# A nanobody on a helical surface, swap by swap

Our starting design is a nanobody that rests all three CDR loops against a largely helical face of its target, 5-carboxymethyl-2-hydroxymuconate isomerase from Rhodobacterales. Every structure and binding effect here is computed rather than measured.

Target: MPQADFSYSSQLTLDASAILATIETVVSAIDSGAGQCKGRAHPIKDTHHTHALLRLRMLNKPHRDDAFMQALLAELQTALTPLIPSPCILGIELGFLEPHYASTTLD

Starting design: QLQLVESGGGLVQAGGSMRLSCAASGTYFVLLMGWHRQAPGKQRELVAKILTGYASYDDSVKGRFTISRDNTKNTVYLQMNSLKVEDTAVYYCAALFIDGGVYRYWGQGTQVTVSS

Predicted structure:
């Protein structure tokens, strides 16, 4: 269950819902076993410099080796770049969720 | 409005090759492109899809079909080799694009007929 946090300088005029949907679409296209990508967008009022950061963390699974993560990183960078106004520094960090992680569906 | 224009279908003998192409028109960012097919009396099924460079395939076509994409033209190609009679279908181009959300559009379809 990927977790996506997208933080950005609030002066950037962007469509956060479209960005979150794009992240999930890229992840799902590359990794059919990923499940739902839980995305959050955080407009930040006070930032030093104009920037955005995607932190995407997923369960550590054997198929998510360096080559897989590099391919995912490249596709996310390519997909997100046209959705973010310039000038802006876009950071993308891929990682694994900590071993003590739980996800519960509340109906 | 997004339009998808397919070309390249027709009749081919089993064991032969054929190349389909599909161009997306408009100013939208096209995220994902691909091909589906529908044989007579069957449901439409995914054949292959491609992000900007990352491709994936249905197991029935792996090793025989190759999908590729020209991102500057928003054009996707399907190279079909070692064609079999069971590949006979209408092939539909599909695209996902971003415009305040993720939307899917379909082409009109192109007939591929593989004769024995």
């Amino acid at each position: 269950m990927p977790q996506a946090d997208f933080s950005y300088s609030s002066q950037l005029t962007l469509d956060a819902s479209a960005i979150l949907a794009t992240i999930e679409t890229v992840v799902s296209a590359i990794d059919s076993g990923a499940g739902q990508c839980k995305g959050r967008a955080h407009p930040i009022k006070d930032t030093h410099h104009t920037h955005a950061l995607l932190r995407l963390r997923m369960l550590n699974k054997p198929h998510r080796d360096d080559a897989f993560m590099q391919a995912l990183l490249a596709e996310l960078q390519t997909a997100l770049t046209p959705l973010i106004p310039s000038p802006c520094i876009l950071g993308i960090e891929l990682g694994f969720l900590e071993p003590h992680y739980a996800s519960t569906t509340l109906d | 409005q997004l339009q998808l224009v397919e070309s390249g279908g027709g009749l081919v003998q089993a064991g032969g090759s054929m190349r389909l192409s599909c161009a997306a028109s408009g100013t939208y960012f096209v995220l994902l492109m691909g091909w589906h097919r529908q044989a007579p009396g069957k449901q439409r099924e995914l054949v292959a899809k491609i992000l900007t460079g990352y491709a994936s395939y249905d197991d029935s076509v792996k090793g025989r079909f190759t999908i590729s994409r020209d991102n500057t033209k928003n054009t996707v190609y399907l190279q079909m080799n070692s064609l079999k009679v069971e590949d006979t279908a209408v092939y539909y181009c599909a695209a996902l694009f971003i415009d305040g959300g993720v939307y899917r559009y379909w082409g009109q379809g192109t007939q591929v007929t593989v004769s024995s």

We number sequentially along each chain, without an antibody scheme. In CDR1, Phe29 lies on target Ala79 and Pro82, and Leu31 on target Thr22 and Thr25. In CDR2, Leu51 covers target Val26, Ala29 and Ile30, while Thr52, Gly53 and Tyr54 hydrogen-bond to target Glu75. From CDR3, Ile98 and Val102 reach target Ala18 and Ala21.

Each candidate is made from, and compared with, the best design so far: the incumbent.

## 1. F29I/Y54V

Provided F29I/Y54V is present, the binder's hold is predicted to loosen greatly. Binder Phe29 had covered target Ala79 and Pro82, and binder Tyr54 target Ile30, Ala71 and Glu75. With both rings replaced by smaller, branched side chains, no reliable pose emerges. Lost packing is plausible, but we cannot apportion blame.

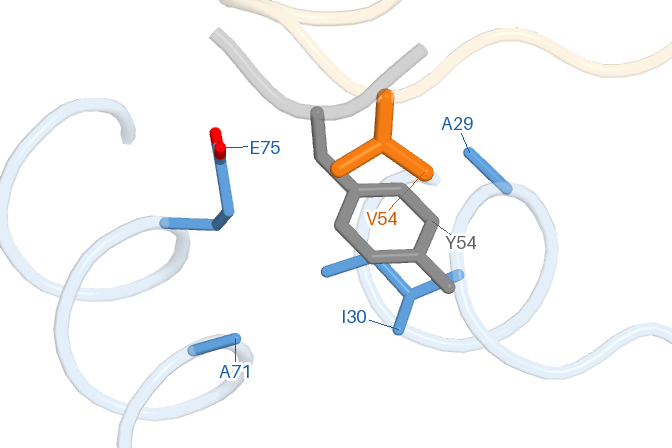
Y54V near target Ile30, Ala71 and Glu75, with the old side chain gray, the new one orange and target residues blue. Only one of the repeated predictions is pictured each time, with dashes for its possible hydrogen bonds; some don't hold up in repeat predictions, and the text doesn't count them.

## 2. V30I/I98H

The V30I/I98H form is predicted to grip about as tightly, so the incumbent stays. Binder position 30 makes no lasting contact either way. Binder His98 keeps isoleucine's contact with target Ala18 and also reaches Leu83, without evident benefit.

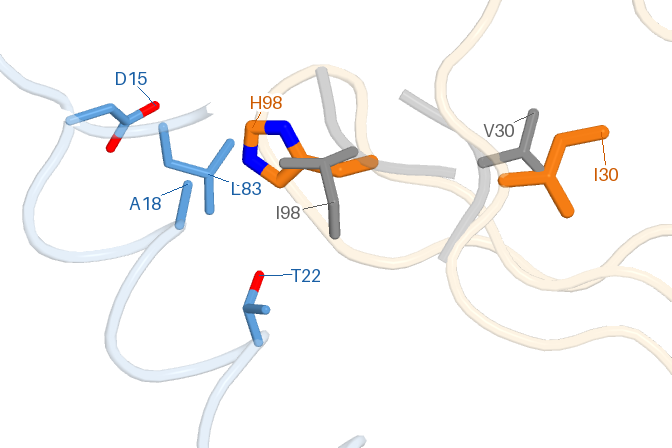
V30I/I98H with target Ala18, Thr22 and Leu83.

## 3. L51I/I98V

For L51I/I98V, predicted binding is lower. Binder Ile51 keeps target Val26 and Ala29 but loses Ile30 and Glu75, while binder position 98 trades target Ala18 for Leu83. Isoleucine branches closer to the backbone than leucine and may fit this patch less well, though neither swap is tested alone here.

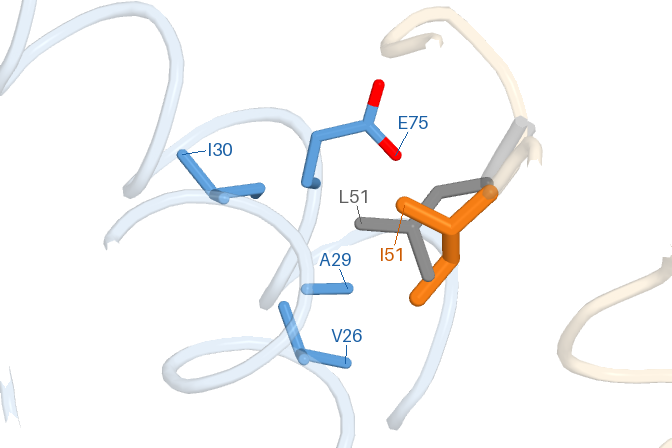
L51I among target Val26, Ala29, Ile30 and Glu75.

## 4. L31Q/T52L

With L31Q/T52L present, the modelled hold loosens sharply, and the binder cannot be placed with confidence. Glutamine brings a polar amide where binder Leu31 lay against target Thr22 and Thr25. Leucine removes the hydroxyl through which binder Thr52 bonded to target Glu75. Either could be costly.

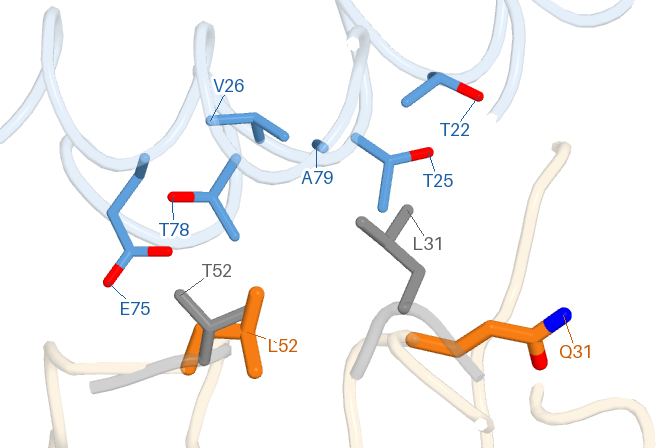
L31Q/T52L laid onto the incumbent's pose, near target Thr22, Thr25, Glu75 and Thr78.

## 5. Y54F/S56T

The Y54F/S56T form should, by prediction, grip about as tightly, and is not kept. Binder Phe54 preserves tyrosine's packing and backbone bond to target Glu75, suggesting the hydroxyl is dispensable. Binder Ser56 only grazed target Ala29; threonine hydrogen-bonds to its backbone, and binder Leu32 now touches it too, for no clear gain.

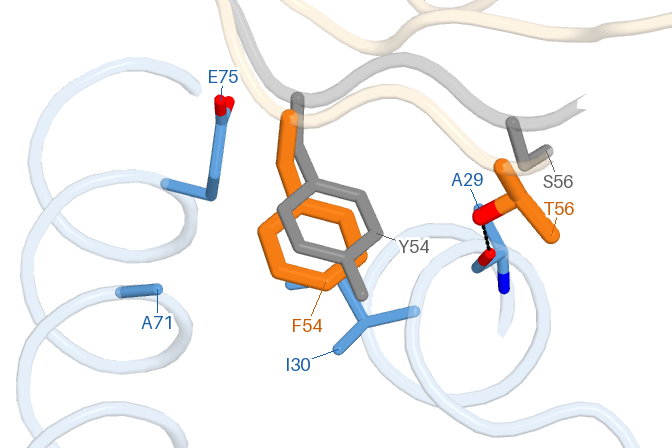
Y54F/S56T beside target Ala29, Ile30, Ala71 and Glu75.

## 6. L31E

For L31E, computed binding is far lower, with no trustworthy pose. This swap stands alone, so we can assign the effect. Binder Leu31 sat against target Thr22 and Thr25, and a carboxylate there would probably have to shed water without a positive partner to compensate.

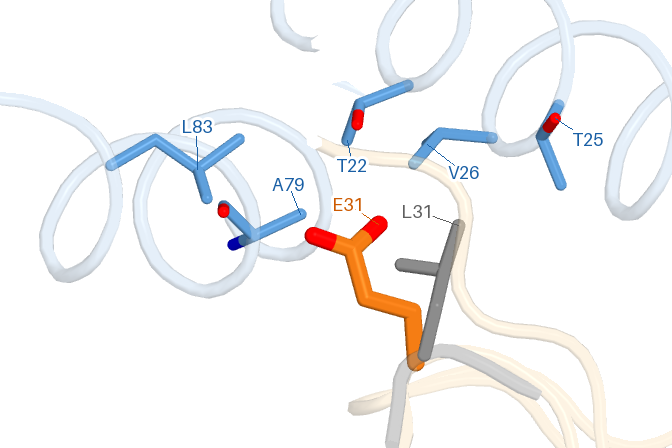
L31E laid onto the incumbent's pose, near target Thr22, Thr25 and Val26.

## 7. F29Y/G53R

Provided F29Y/G53R is present, the hold is expected to tighten. Binder Tyr29 keeps the ring on target Ala79 and Pro82, reaches Leu83, and hydrogen-bonds to the Ala79 backbone, which phenylalanine's side chain cannot do. Binder Arg53 retains glycine's backbone bond to target Glu75, and binder Leu32 meets target Ala29. We cannot divide the credit, and both swaps enter the new incumbent.

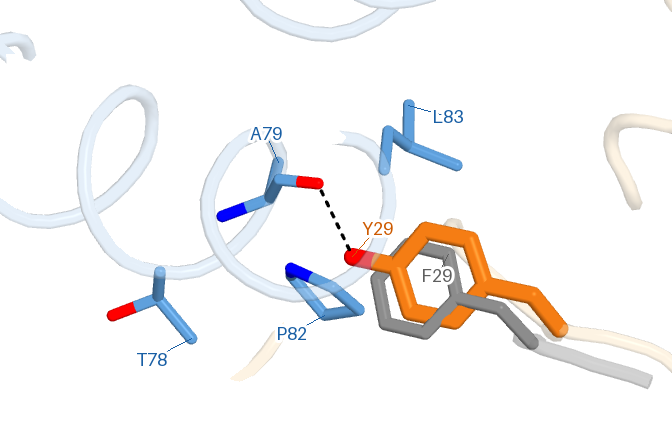
F29Y beside target Ala79, Pro82 and Leu83.

## 8. Y29L/Y54E

The Y29L/Y54E form has about the same predicted grip, and the incumbent stays. Binder Leu29 keeps only target Pro82. Binder Glu54 retains tyrosine's contacts but brings like charge near target Glu75. Elsewhere, binder Ile98 gains target Leu83 and binder Leu51 loses target Ile30. The contacts do not explain why this costs so little.

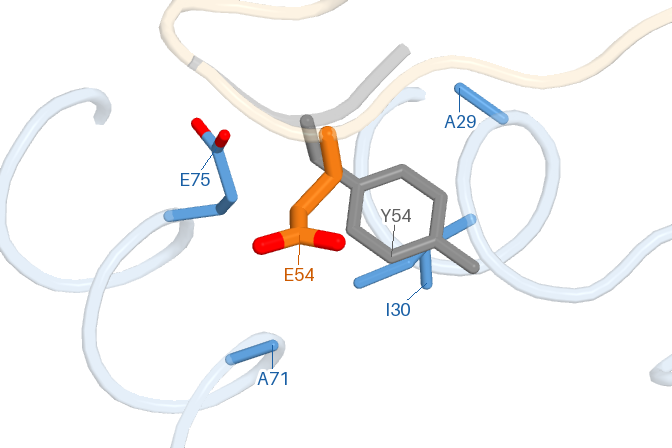
Y54E near target Ile30, Ala71 and Glu75.

## 9. I98V

For I98V, predicted binding is higher, and the swap joins F29Y/G53R in the incumbent. The shorter side chain leaves target Ala18 for Leu83, and binder Arg53 gains a hydrogen bond to the backbone of target Ala74. Perhaps valine lets the loops settle better. This also points to L51I as the liability in candidate 3, although the background differs.

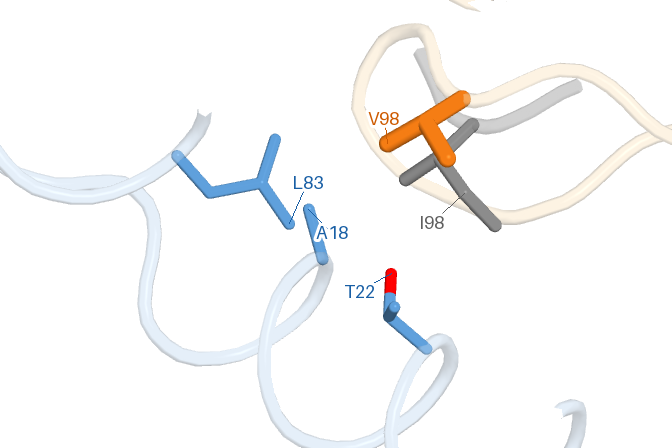
I98V with target Ala18, Thr22 and Leu83.

## 10. L51N/G100N

With L51N/G100N present, the computed hold loosens drastically, leaving the pose uncertain. Binder Leu51 had covered nonpolar target Val26, Ala29 and Ile30, whereas binder Gly100 only brushed target Asp15 and Ala18. An amide on that greasy patch is the likelier culprit, but losing glycine's flexibility could matter too.

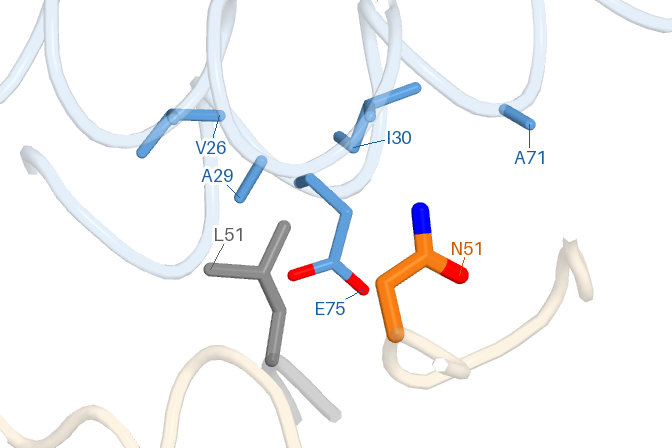
L51N among target Val26, Ala29, Ile30 and Glu75.

## 11. V30I/V98N

The V30I/V98N form is predicted to grip less tightly. Binder position 30 still has no stable contact, while binder Asn98 keeps target Leu83 and hydrogen-bonds to Thr22. But binder Tyr29 loses its bond to target Ala79 and its packing on Ala79 and Leu83. The new bond may not repay that disturbance.

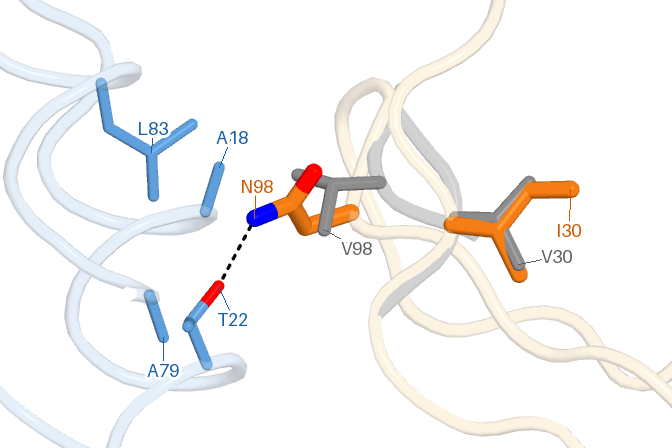
V30I/V98N with target Thr22, Ala79 and Leu83.

## 12. K49I/G100H

For K49I/G100H, modelled binding is roughly steady, and neither swap is kept. Binder Ile49 touches target Ala29 as lysine did. Binder His100 now hydrogen-bonds to target Asp15, and binder Tyr54 to the backbone of target Ile30. Meanwhile, binder Arg53 loses bonds to target Ala74 and Thr78, and binder Leu32 leaves target Ala29. Gains and losses may cancel.

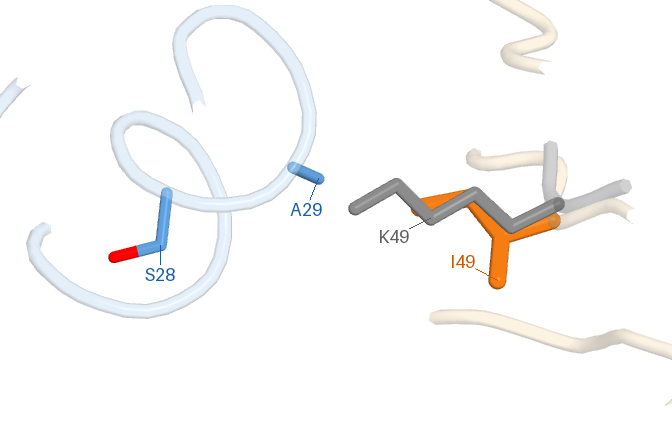
K49I beside target Ser28 and Ala29.

## 13. Y29D

Provided Y29D is present, the hold is predicted to loosen. Binder Asp29 keeps target Pro82 but gives up Leu83 and Ala79, hydrogen bond included. Leucine lost the same contacts in candidate 8, alongside another swap, without a clear penalty, so charge on this nonpolar patch may matter more than reach.

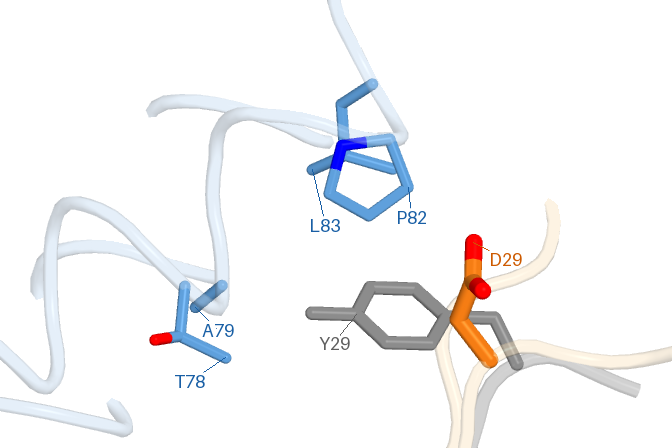
Y29D beside target Ala79, Pro82 and Leu83.

## 14. Y29R/L96E

The Y29R/L96E form has a weaker predicted grip. Binder Arg29 likewise retains only target Pro82, binder position 96 still just skims target Thr25, and binder Leu51 loses target Ile30. This fits a dislike of either charge at binder position 29, though L96E may contribute.

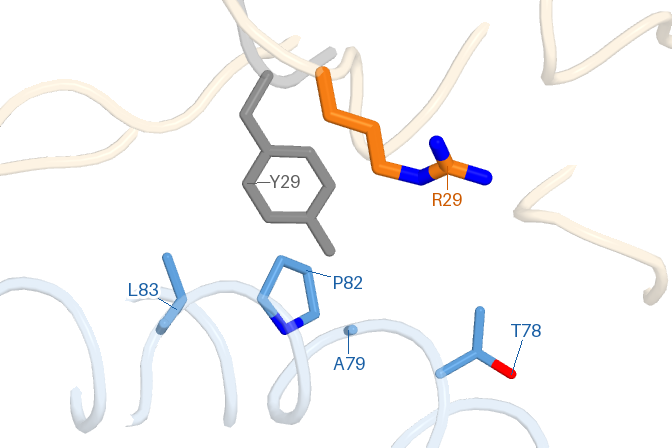
Y29R beside target Ala79, Pro82 and Leu83.

## 15. T52R

For T52R, computed binding is far lower. Binder Arg52 forms a salt bridge with target Glu75, but sacrifices threonine's backbone and side-chain hydrogen bonds there, and its contact with target Thr78. CDR3 gains some packing, while binder Tyr29 loses its bond to target Ala79, and both it and binder Leu32 lose packing. Arginine is probably too long for this spot.

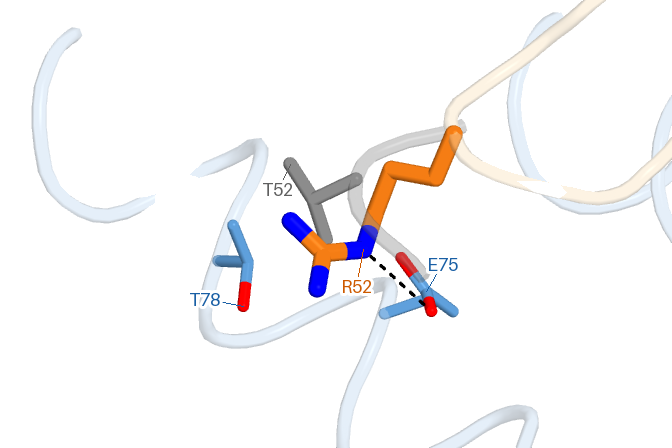
T52R with target Glu75 and Thr78.

## 16. T52H/Y54N

With T52H/Y54N present, the predicted hold is about unchanged, and the incumbent stays. Binder His52 preserves threonine's bonds to target Glu75 and packing on Thr78, adding Ala79. Binder Asn54 loses target Ala71 but keeps its backbone bond, and binder Leu51 loses target Ile30. Preserved bonding around target Glu75 may explain the tolerance.

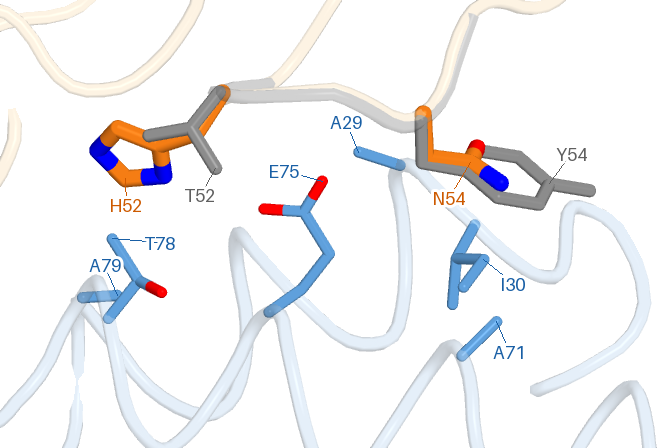
T52H/Y54N near target Ile30, Ala71, Glu75 and Thr78.

## 17. Y28I/V98H

The Y28I/V98H form is expected to grip far less tightly. Binder position 28 has no consistent contact either way, and binder His98 adds target Ala18 to Leu83. Yet binder Tyr29 loses target Ala79 and Leu83. Histidine was tolerated in candidate 2, so it may suit this background less, or binder Tyr28 may support CDR1's shape.

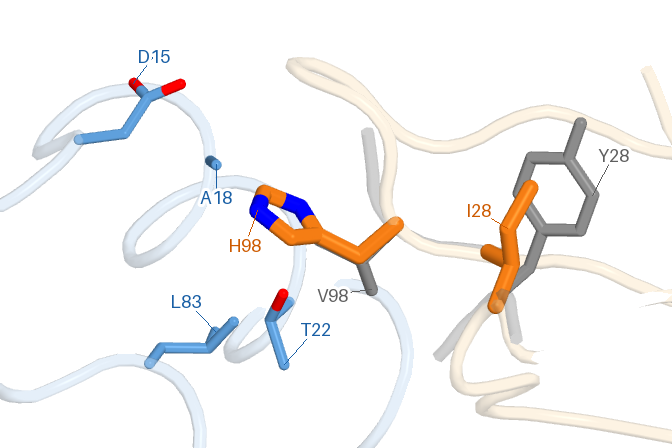
Y28I/V98H with target Ala18, Thr22 and Leu83.

## 18. L31R

For L31R, predicted binding is far lower, and no dependable pose remains. In the incumbent, binder Leu31 nestles among target Thr22, Thr25 and Ala79. Both charges have now fared badly here as single swaps, suggesting the site needs a nonpolar side chain.

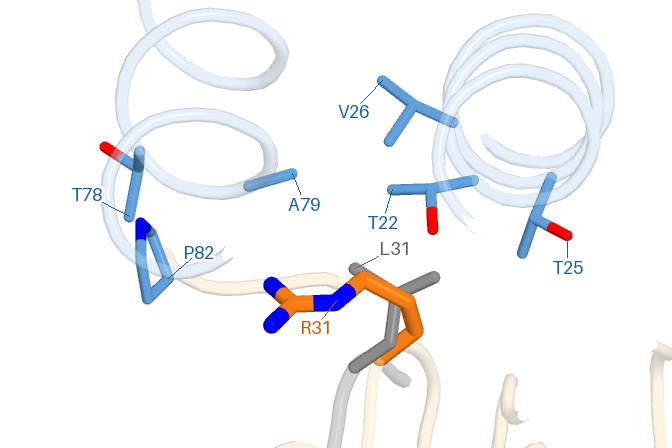
L31R among target Thr22, Thr25 and Ala79.

## The resulting design

The best of the series is candidate 9, carrying F29Y/G53R/I98V. It is predicted to bind far better than the start, with moderate confidence in its modelled interface.

Final design: QLQLVESGGGLVQAGGSMRLSCAASGTYYVLLMGWHRQAPGKQRELVAKILTRYASYDDSVKGRFTISRDNTKNTVYLQMNSLKVEDTAVYYCAALFVDGGVYRYWGQGTQVTVSS

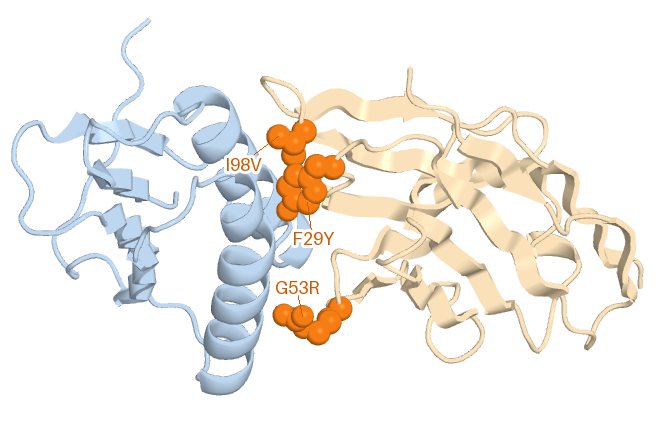
The whole final complex, target pale blue and binder pale orange, with the F29Y/G53R/I98V side chains as orange spheres.

So what does this target want? The predictions favor nonpolar packing on its helices, with hydrogen bonds around its Glu75. That means leucine at binder position 31, against target Thr22, Thr25 and Ala79, and at binder position 51, over target Val26, Ala29 and Ile30. Binder position 52 should preserve the bonds to target Glu75, as threonine does and histidine can. Beside it, binder Arg53 bonds to target Ala74, Glu75 and Thr78, though its own contribution is never isolated.

At binder position 29, the predictions favor an uncharged side chain, with tyrosine making the fullest contact, and at binder position 98, a small valine against target Leu83. Binder position 54 looks more forgiving, accepting phenylalanine, glutamate or asparagine in paired swaps that keep its backbone bond.

On the binder, the predictions argue against charge at 31 and probably 29, arginine at 52 and, less certainly, polar or beta-branched replacements at 51. They also caution against adding a hydrogen bond or salt bridge at the expense of the surrounding fit.